The starting design was a 63-residue minibinder whose two helices lay against a largely helical surface of its target, a MerR family transcriptional regulator from Lachnospiraceae.

Target sequence: MNRKNYLYSSGEFAKLTGVNKRTLHYYNEIGLFRPEIIGENGYHYYTCFQFTELELILTLRKIGLSIDEIKDYSSRPSDESFTEMMTKNKHPPA

Starting binder: MLKEIYEHLKKVEKINEANLREYKKDKDASKSLDIAYKIANESEKQLKYFLDYLKRLIEKEEQ

This is the structural model for those sequences.
């Protein structure tokens, strides 16, 4: 018996994360962060599991990483690539 | 600023771990979410790397 909502509309996910829907749409458009489920009606659905991924992206953006830098890390995540990303950016706490 | 970011991501970690536990034990959950569950476990690893990095930076500043 499933009592937990696993799927969120774009509006629901925006409210959950504090990110406006336009930002979610933009991230989807550029391939940075995409809903895992696209329904037969064409609506985008995020999973409850994608919450962590988005919150990490938002944090990296807050500390000054570019979208391209975040995409590069996400394609090959490891402790080494993470350290390289932070070192290359001269990443100051913002 | 770093402390605030760290504390926020610790809350995110707790939420993600709860979601992973609930899915793992949910016998009626749709199998279409198994791929998302795998991705969420990978995202949890990335979050732990970042949390550890932040903790080391915070400790340096406190020295």
């Amino acid at each position: 018996m499933n009592r937990k909502n696993y799927l969120y509309s774009s509006g629901e996910f925006a409210k959950l994360t504090g990110v406006n829907k336009r930002t979610l749409h933009y991230y989807n458009e550029i391939g940075l962060f995409r809903p895992e489920i696209i329904g037969e009606n064409g609506y985008h659905y995020y999973t409850c599991f994608q919450f962590t991924e988005l919150e990490l992206i938002l944090t990296l953006r807050k500390i000054g990483l570019s979208i391209d830098e975040i995409k590069d890390y996400s394609s090959r995540p490891s402790d080494e690539s993470f350290t390289e990303m932070m070192t290359k950016n001269k990443h100051p706490p913002a | 600023m770093l402390k605030e970011i760290y504390e926020h991501l610790k809350k995110v970690e707790k939420i993600n771990e709860a979601n992973l536990r609930e899915y793992k034990k949910d016998k009626d959950a749709s199998k279409s979410l198994d791929i998302a569950y795998k991705i969420a476990n990978e995202s949890e690893k990335q979050l732990k790397y970042f949390l550890d990095y932040l903790k080391r930076l915070i400790e340096k500043e406190e020295q």

All structures and binding effects described here were predicted by a model, not measured experimentally.

The binder's N19, L20, Y23, A36, Y37 and A40 surrounded target F49. Further along, binder N16 and H8 hydrogen-bonded to target T52 and E55, respectively, while binder F50 occupied a hydrophobic patch formed by target L56, T59, L60, I63, F82 and M86. Each variant was made from the baseline, the best design up to that point.

## Variant 1

L2Y/L9M/N19R/L47Q replaced leucines touching target P93, T59 and T52, and an asparagine hydrogen-bonded to the target's C48 backbone. Predicted binding was greatly reduced, and the binder could not be placed reliably. Crowding by arginine or loss of leucine packing may have contributed.

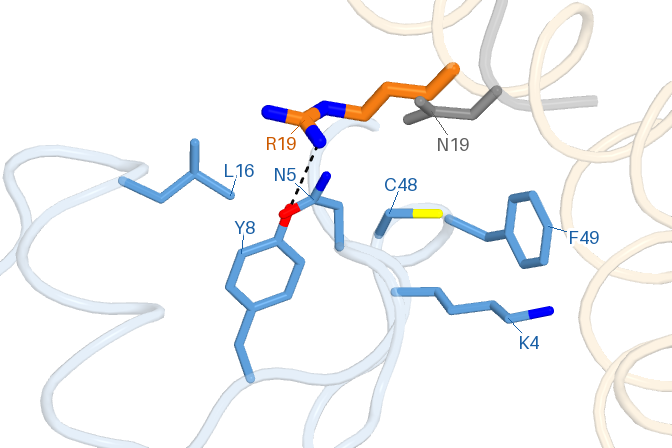
N19R near target K4, N5, Y8, L16, C48 and F49, with the old side chain gray, the new one orange and target residues blue. In every panel, a dashed line is a polar contact in that particular model; some don't hold up in repeat predictions, and the text doesn't count them.

## Variant 2

M1S/I39D changed a methionine with no lasting contact and an isoleucine that grazed target E36. The pair was predicted to be advantageous and became the baseline. S1 stayed free, and D39 put a negative charge beside target E36, which hardly explains a gain. New packing of binder S43 and L47 against target T52 and L56 may have helped.

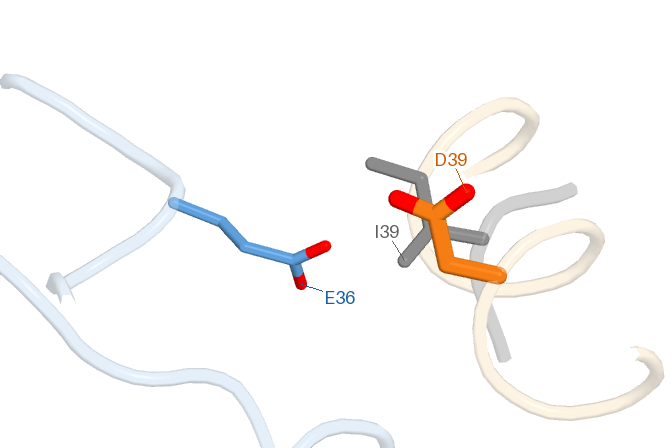
I39D beside target E36.

## Variant 3

L2N replaced a leucine early in helix 1 that no longer held a steady contact. Predicted affinity was much higher, and the substitution was kept. N2 only brushed target P93 and A94, while binder Y49 gained packing against target S78. These small changes did not account for so large an effect.

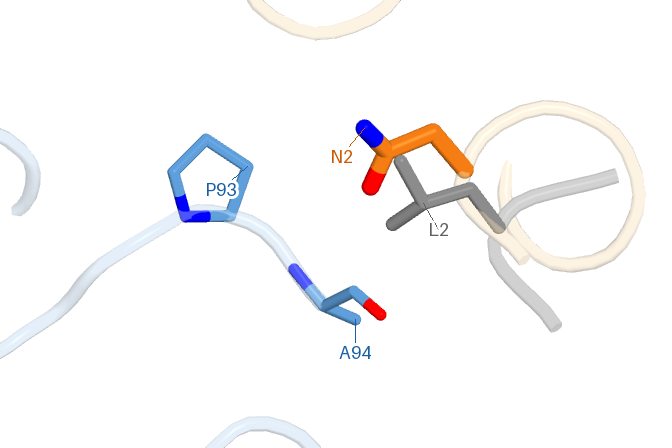
L2N near target P93 and A94.

## Variant 4

N2I/Y23F/S43H/Y53L altered N2 along with Y23, which lay against target Y6 and F49, S43 against target T52, and Y53 against target F82 and M86. The variant badly underperformed in silico. F23 kept its partners, I2 reached target M86 and H43 met target E53, but L53 retained only target F82. Binder I15, L33 and A36 also lost packing, suggesting a widespread loosening that could not be assigned to one substitution.

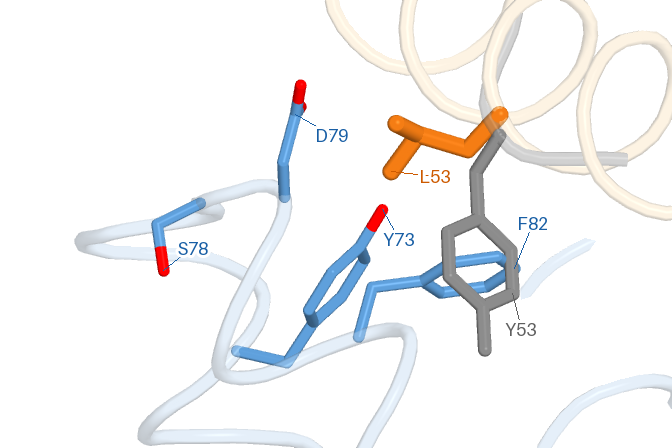
Y53L near target Y73, S78, D79 and F82, with the old binder laid onto the new pose.

## Variant 5

In N16H/K27G/A36L/S43Y, the original N16 and S43 both touched target T52, A36 touched target T47 and F49, and the loop residue K27 was free. Predicted binding was improved, and all four were carried forward. H16 preserved the hydrogen bond to target T52 and added packing on F49, while L36 kept alanine's partners. Y43 spread across target F49, Q50, T52 and E53, hydrogen-bonding to the last. Together, the larger side chains probably filled space around target F49 while satisfying nearby polar groups.

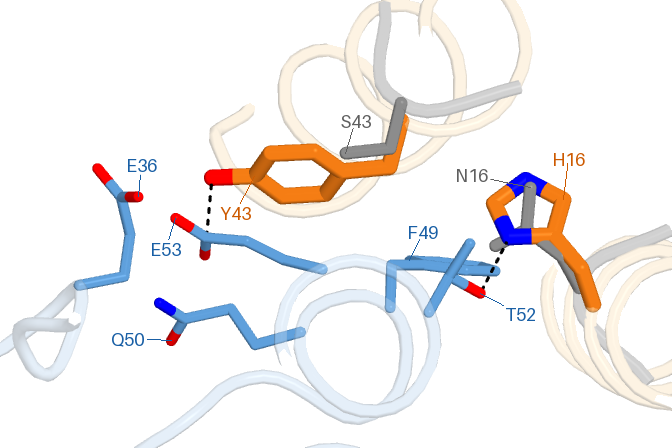
S43Y and N16H with target E36, F49, Q50, T52 and E53.

## Variant 6

Y43L/Y49W exchanged the new tyrosine and another that rested on target P77, S78, D79 and F82. Predicted affinity was lower. W49 kept the same partners, but L43 touched only target F49 and E53, without the hydrogen bond. Losing the ring and hydroxyl at 43 seemed the likelier cause, though it was not isolated.

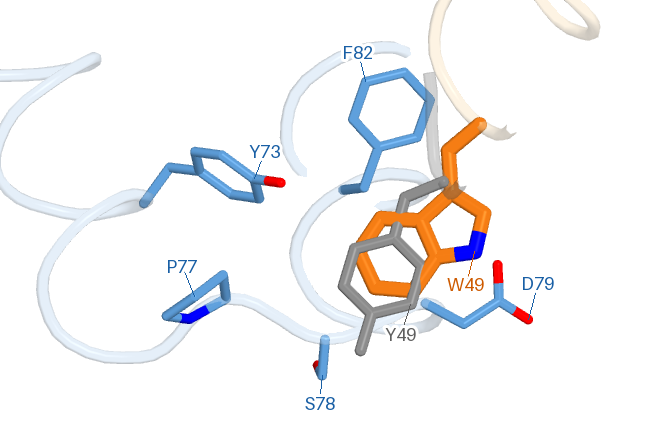
Y49W with target Y73, P77, S78, D79 and F82.

## Variant 7

N2V/H16I/I35H/R56N changed the now free N2, I35 beside target E36, and H16 and R56, which hydrogen-bonded to target T52 and T83. The set was predicted to be severely damaging, and no dependable complex emerged. Isoleucine's side chain cannot hydrogen-bond and asparagine lacks arginine's reach, so both polar links may have been lost.

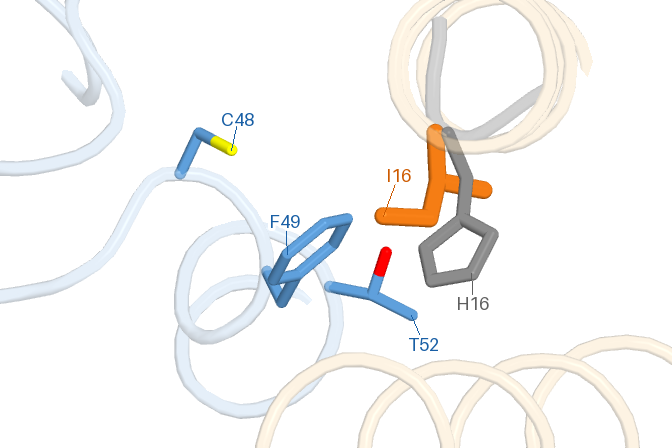
H16I near target C48, F49 and T52.

## Variant 8

K38R replaced a helix 2 lysine that just reached target E36. Predicted binding was essentially unchanged, and the baseline stood. Arginine formed a salt bridge with that glutamate, perhaps worth little because water competes for both charges.

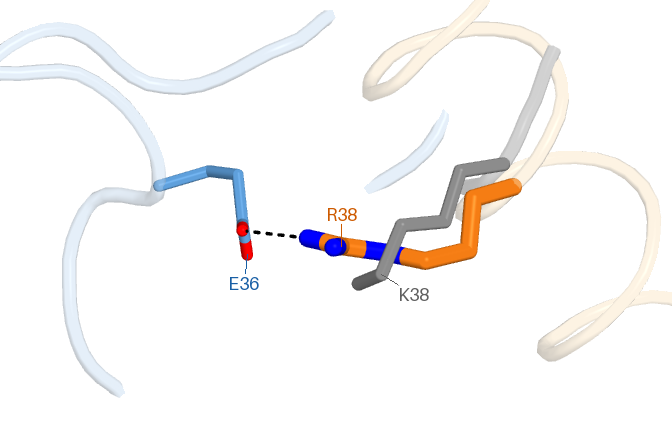
K38R beside target E36.

## Variant 9

L20A/L33Y shortened a leucine on target F49 and enlarged a loop residue that had lost its contact. The pair was predicted to be tolerated, without benefit, and was not kept. A20 still touched target F49 and Y33 reached target L7 and I37, while binder L47 left target L56. Gains and losses may have cancelled.

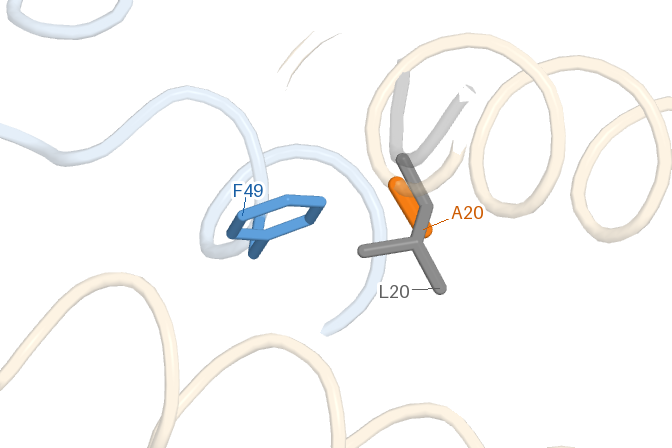
L20A beside target F49.

## Variant 10

N2F/N19E/E22M/F50M altered the free N2, N19 on target C48 and F49, E22 with its backbone hydrogen bond to target Y6, and F50 in the hydrophobic patch. Predicted affinity was far lower, and the binder shifted. E19 kept only target C48, M22 lost the hydrogen bond, and M50 held only target L56 and F82. F2 skimmed target K90. Both ends of the interface had probably weakened at once.

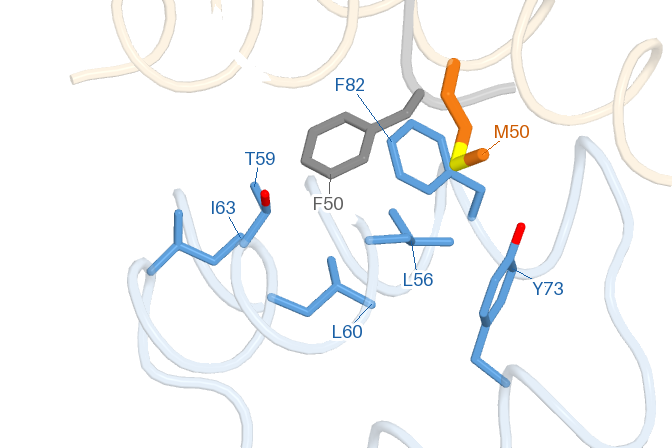
F50M among target L56, T59, L60, I63, Y73 and F82.

## Variant 11

I5F/V12R/H16Y/L57F enlarged I5 on target I63, V12 on target T52 and E55, H16 on target F49 and T52, and the unengaged L57. Predicted binding was sharply reduced, leaving the binder's position uncertain. Arginine and tyrosine may have been too bulky for the space around target T52.

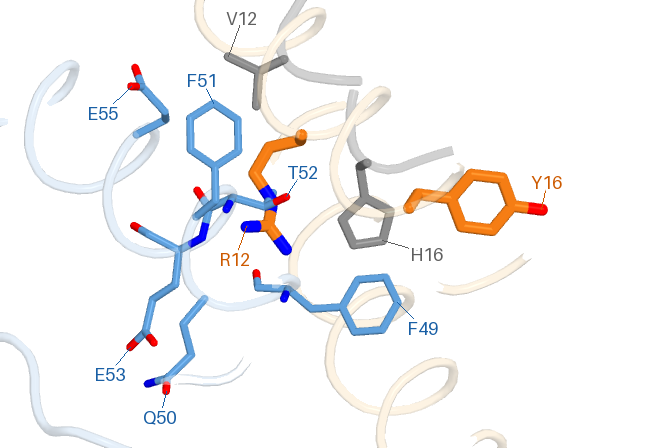
H16Y and V12R near target F49, Q50, F51, T52, E53 and E55, with the variant laid onto the earlier design's pose.

## Variant 12

I5N put a polar side chain where isoleucine had touched target I63. It matched the baseline in silico and was not adopted. N5 lay against target T59 instead, suggesting that this end of helix 1 did not need a hydrophobic residue.

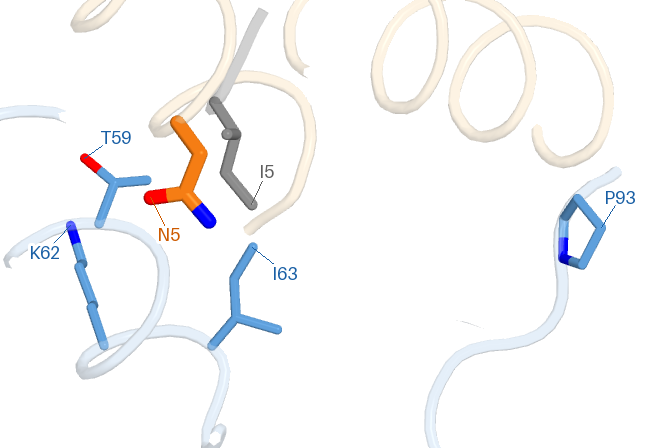
I5N near target T59, K62, I63 and P93.

## Variant 13

Q46R lengthened a helix 2 side chain resting on target P77. Predicted affinity was about the same, so glutamine stayed. R46 kept that contact and formed a salt bridge with target E53, but binder Y43 lost its hydrogen bond to the same glutamate. One polar interaction apparently replaced another.

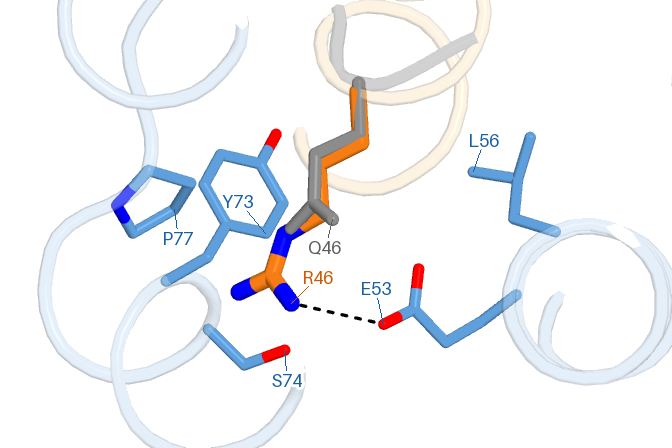
Q46R with target E53, L56, Y73, S74 and P77.

## Variant 14

K38R/Y49I changed the lysine near target E36 and the tyrosine spanning target P77, S78, D79 and F82. The pair was predicted to be neutral and was left behind. R38 made no lasting contact this time, and I49 kept every partner except target P77. An aromatic ring therefore seemed dispensable at binder position 49.

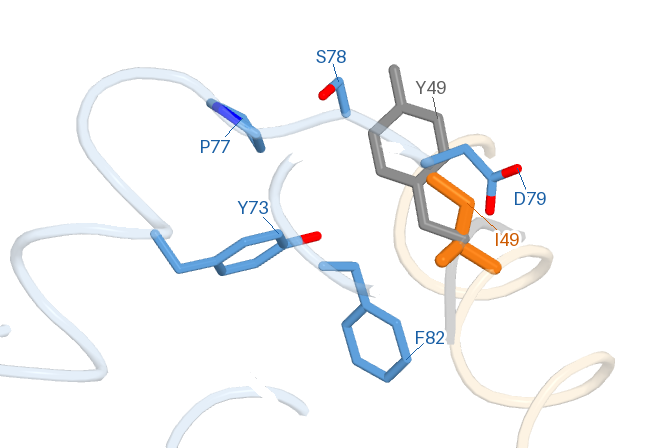
Y49I with target Y73, P77, S78, D79 and F82.

## Variant 15

I35V trimmed a side chain lying against target E36. Predicted binding was effectively unchanged, and the baseline remained. Valine scarcely reached the glutamate, while binder A29 and L33 picked up target Y6 and M1. The original contact, a hydrocarbon against an acidic residue, probably contributed little.

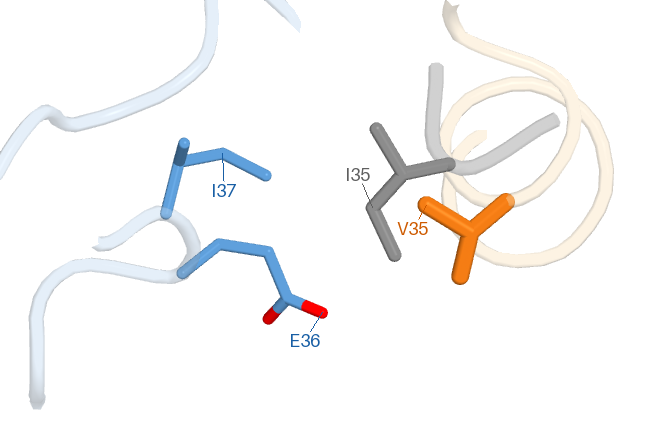
I35V near target E36 and I37.

## Variant 16

L9T/Q46Y replaced a leucine lightly touching target L56 and T59, and the glutamine on target P77. The variant underperformed by a wide margin in silico and gave no trustworthy pose. Threonine may have weakened helix 1 or its packing, or a rigid tyrosine may have failed to fit where flexible arginine had.

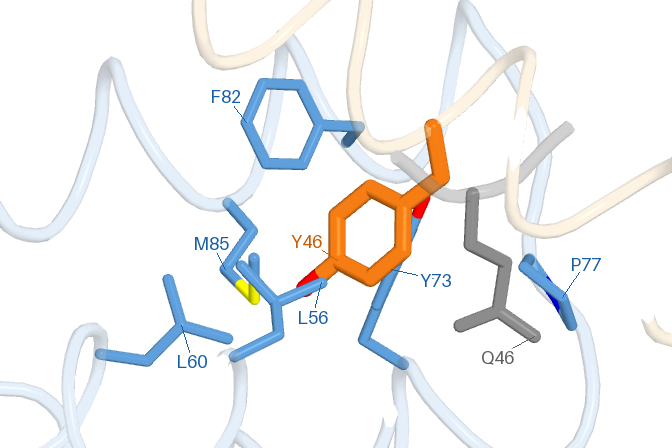
Q46Y near target L56, L60, Y73, P77, F82 and M85.

## Variant 17

L20I changed the branching of a side chain on target F49. It was predicted to be tolerated but offered no gain and was not retained. Isoleucine kept the contact, as alanine had, suggesting little demand for a particular shape here.

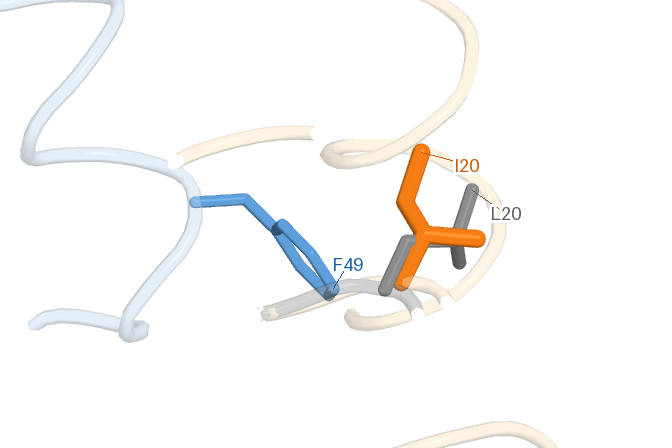
L20I beside target F49.

## Variant 18

N19H/E22I/A40R/F50M changed N19 and A40 at target F49, E22 at target Y6, and F50 in the hydrophobic patch. Predicted binding was reduced. H19 hydrogen-bonded to target Y8 and the C48 backbone, and R40 still touched target F49. However, I22 lost the hydrogen bond to target Y6, and M50 no longer reached target I63. Those losses, or the cost of a charge beside target F49, may have outweighed the new bonds.

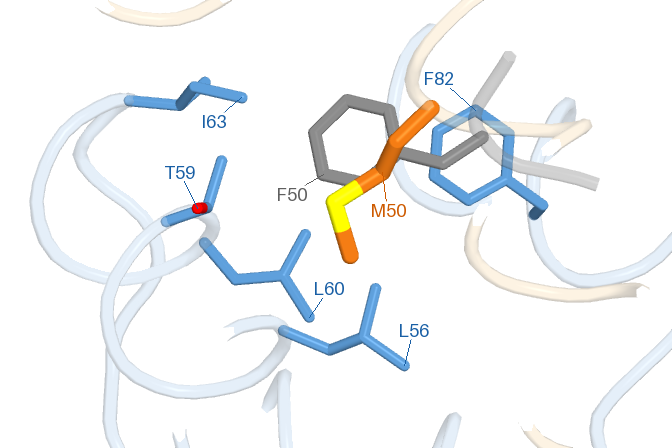
F50M among target L56, T59, L60, I63 and F82.

## The final design and the target's preferences

The best design was variant 5, carrying M1S/L2N/N16H/K27G/A36L/I39D/S43Y. Its predicted binding was far better than the start's, and its interface was modelled with confidence.

Final binder: SNKEIYEHLKKVEKIHEANLREYKKDGDASKSLDILYKDANEYEKQLKYFLDYLKRLIEKEEQ

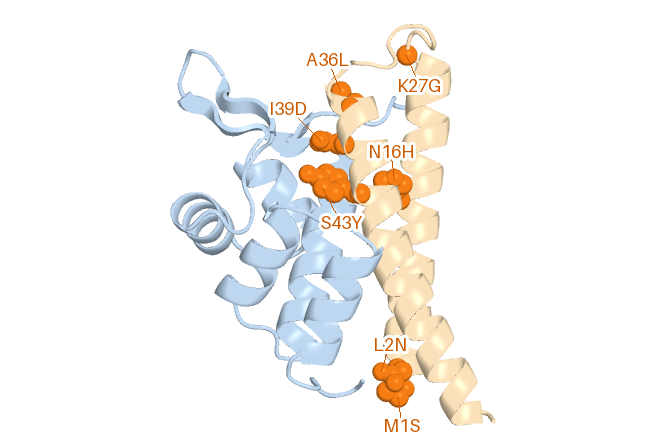
The final complex, with the target pale blue, the binder pale orange and side chains that differ from the start as orange spheres.

The predictions favored a binder that covered two hydrophobic sites. Binder H16, N19, L20, Y23, L36, A40 and Y43 enclosed target F49, while the aromatic F50 and Y53 covered the patch around target L56, L60, I63, F82 and M86. Between these sites, the favored design used rings that both packed and hydrogen-bonded, H16 to target T52 and Y43 to target E53. Asparagine was also strongly preferred to leucine at binder position 2, for reasons the contacts left unclear.

Binder positions 5, 20, 33, 35, 38 and 49 accepted some variation, and extra salt bridges from 38 or 46 brought no predicted gain. The evidence on what to avoid came only from combined substitutions. With that caveat, the predictions argued against replacing L9, putting charges at 12, 19 or 40, exchanging H16 for isoleucine or tyrosine, and giving up the aromatic side chains at 43, 50 and 53.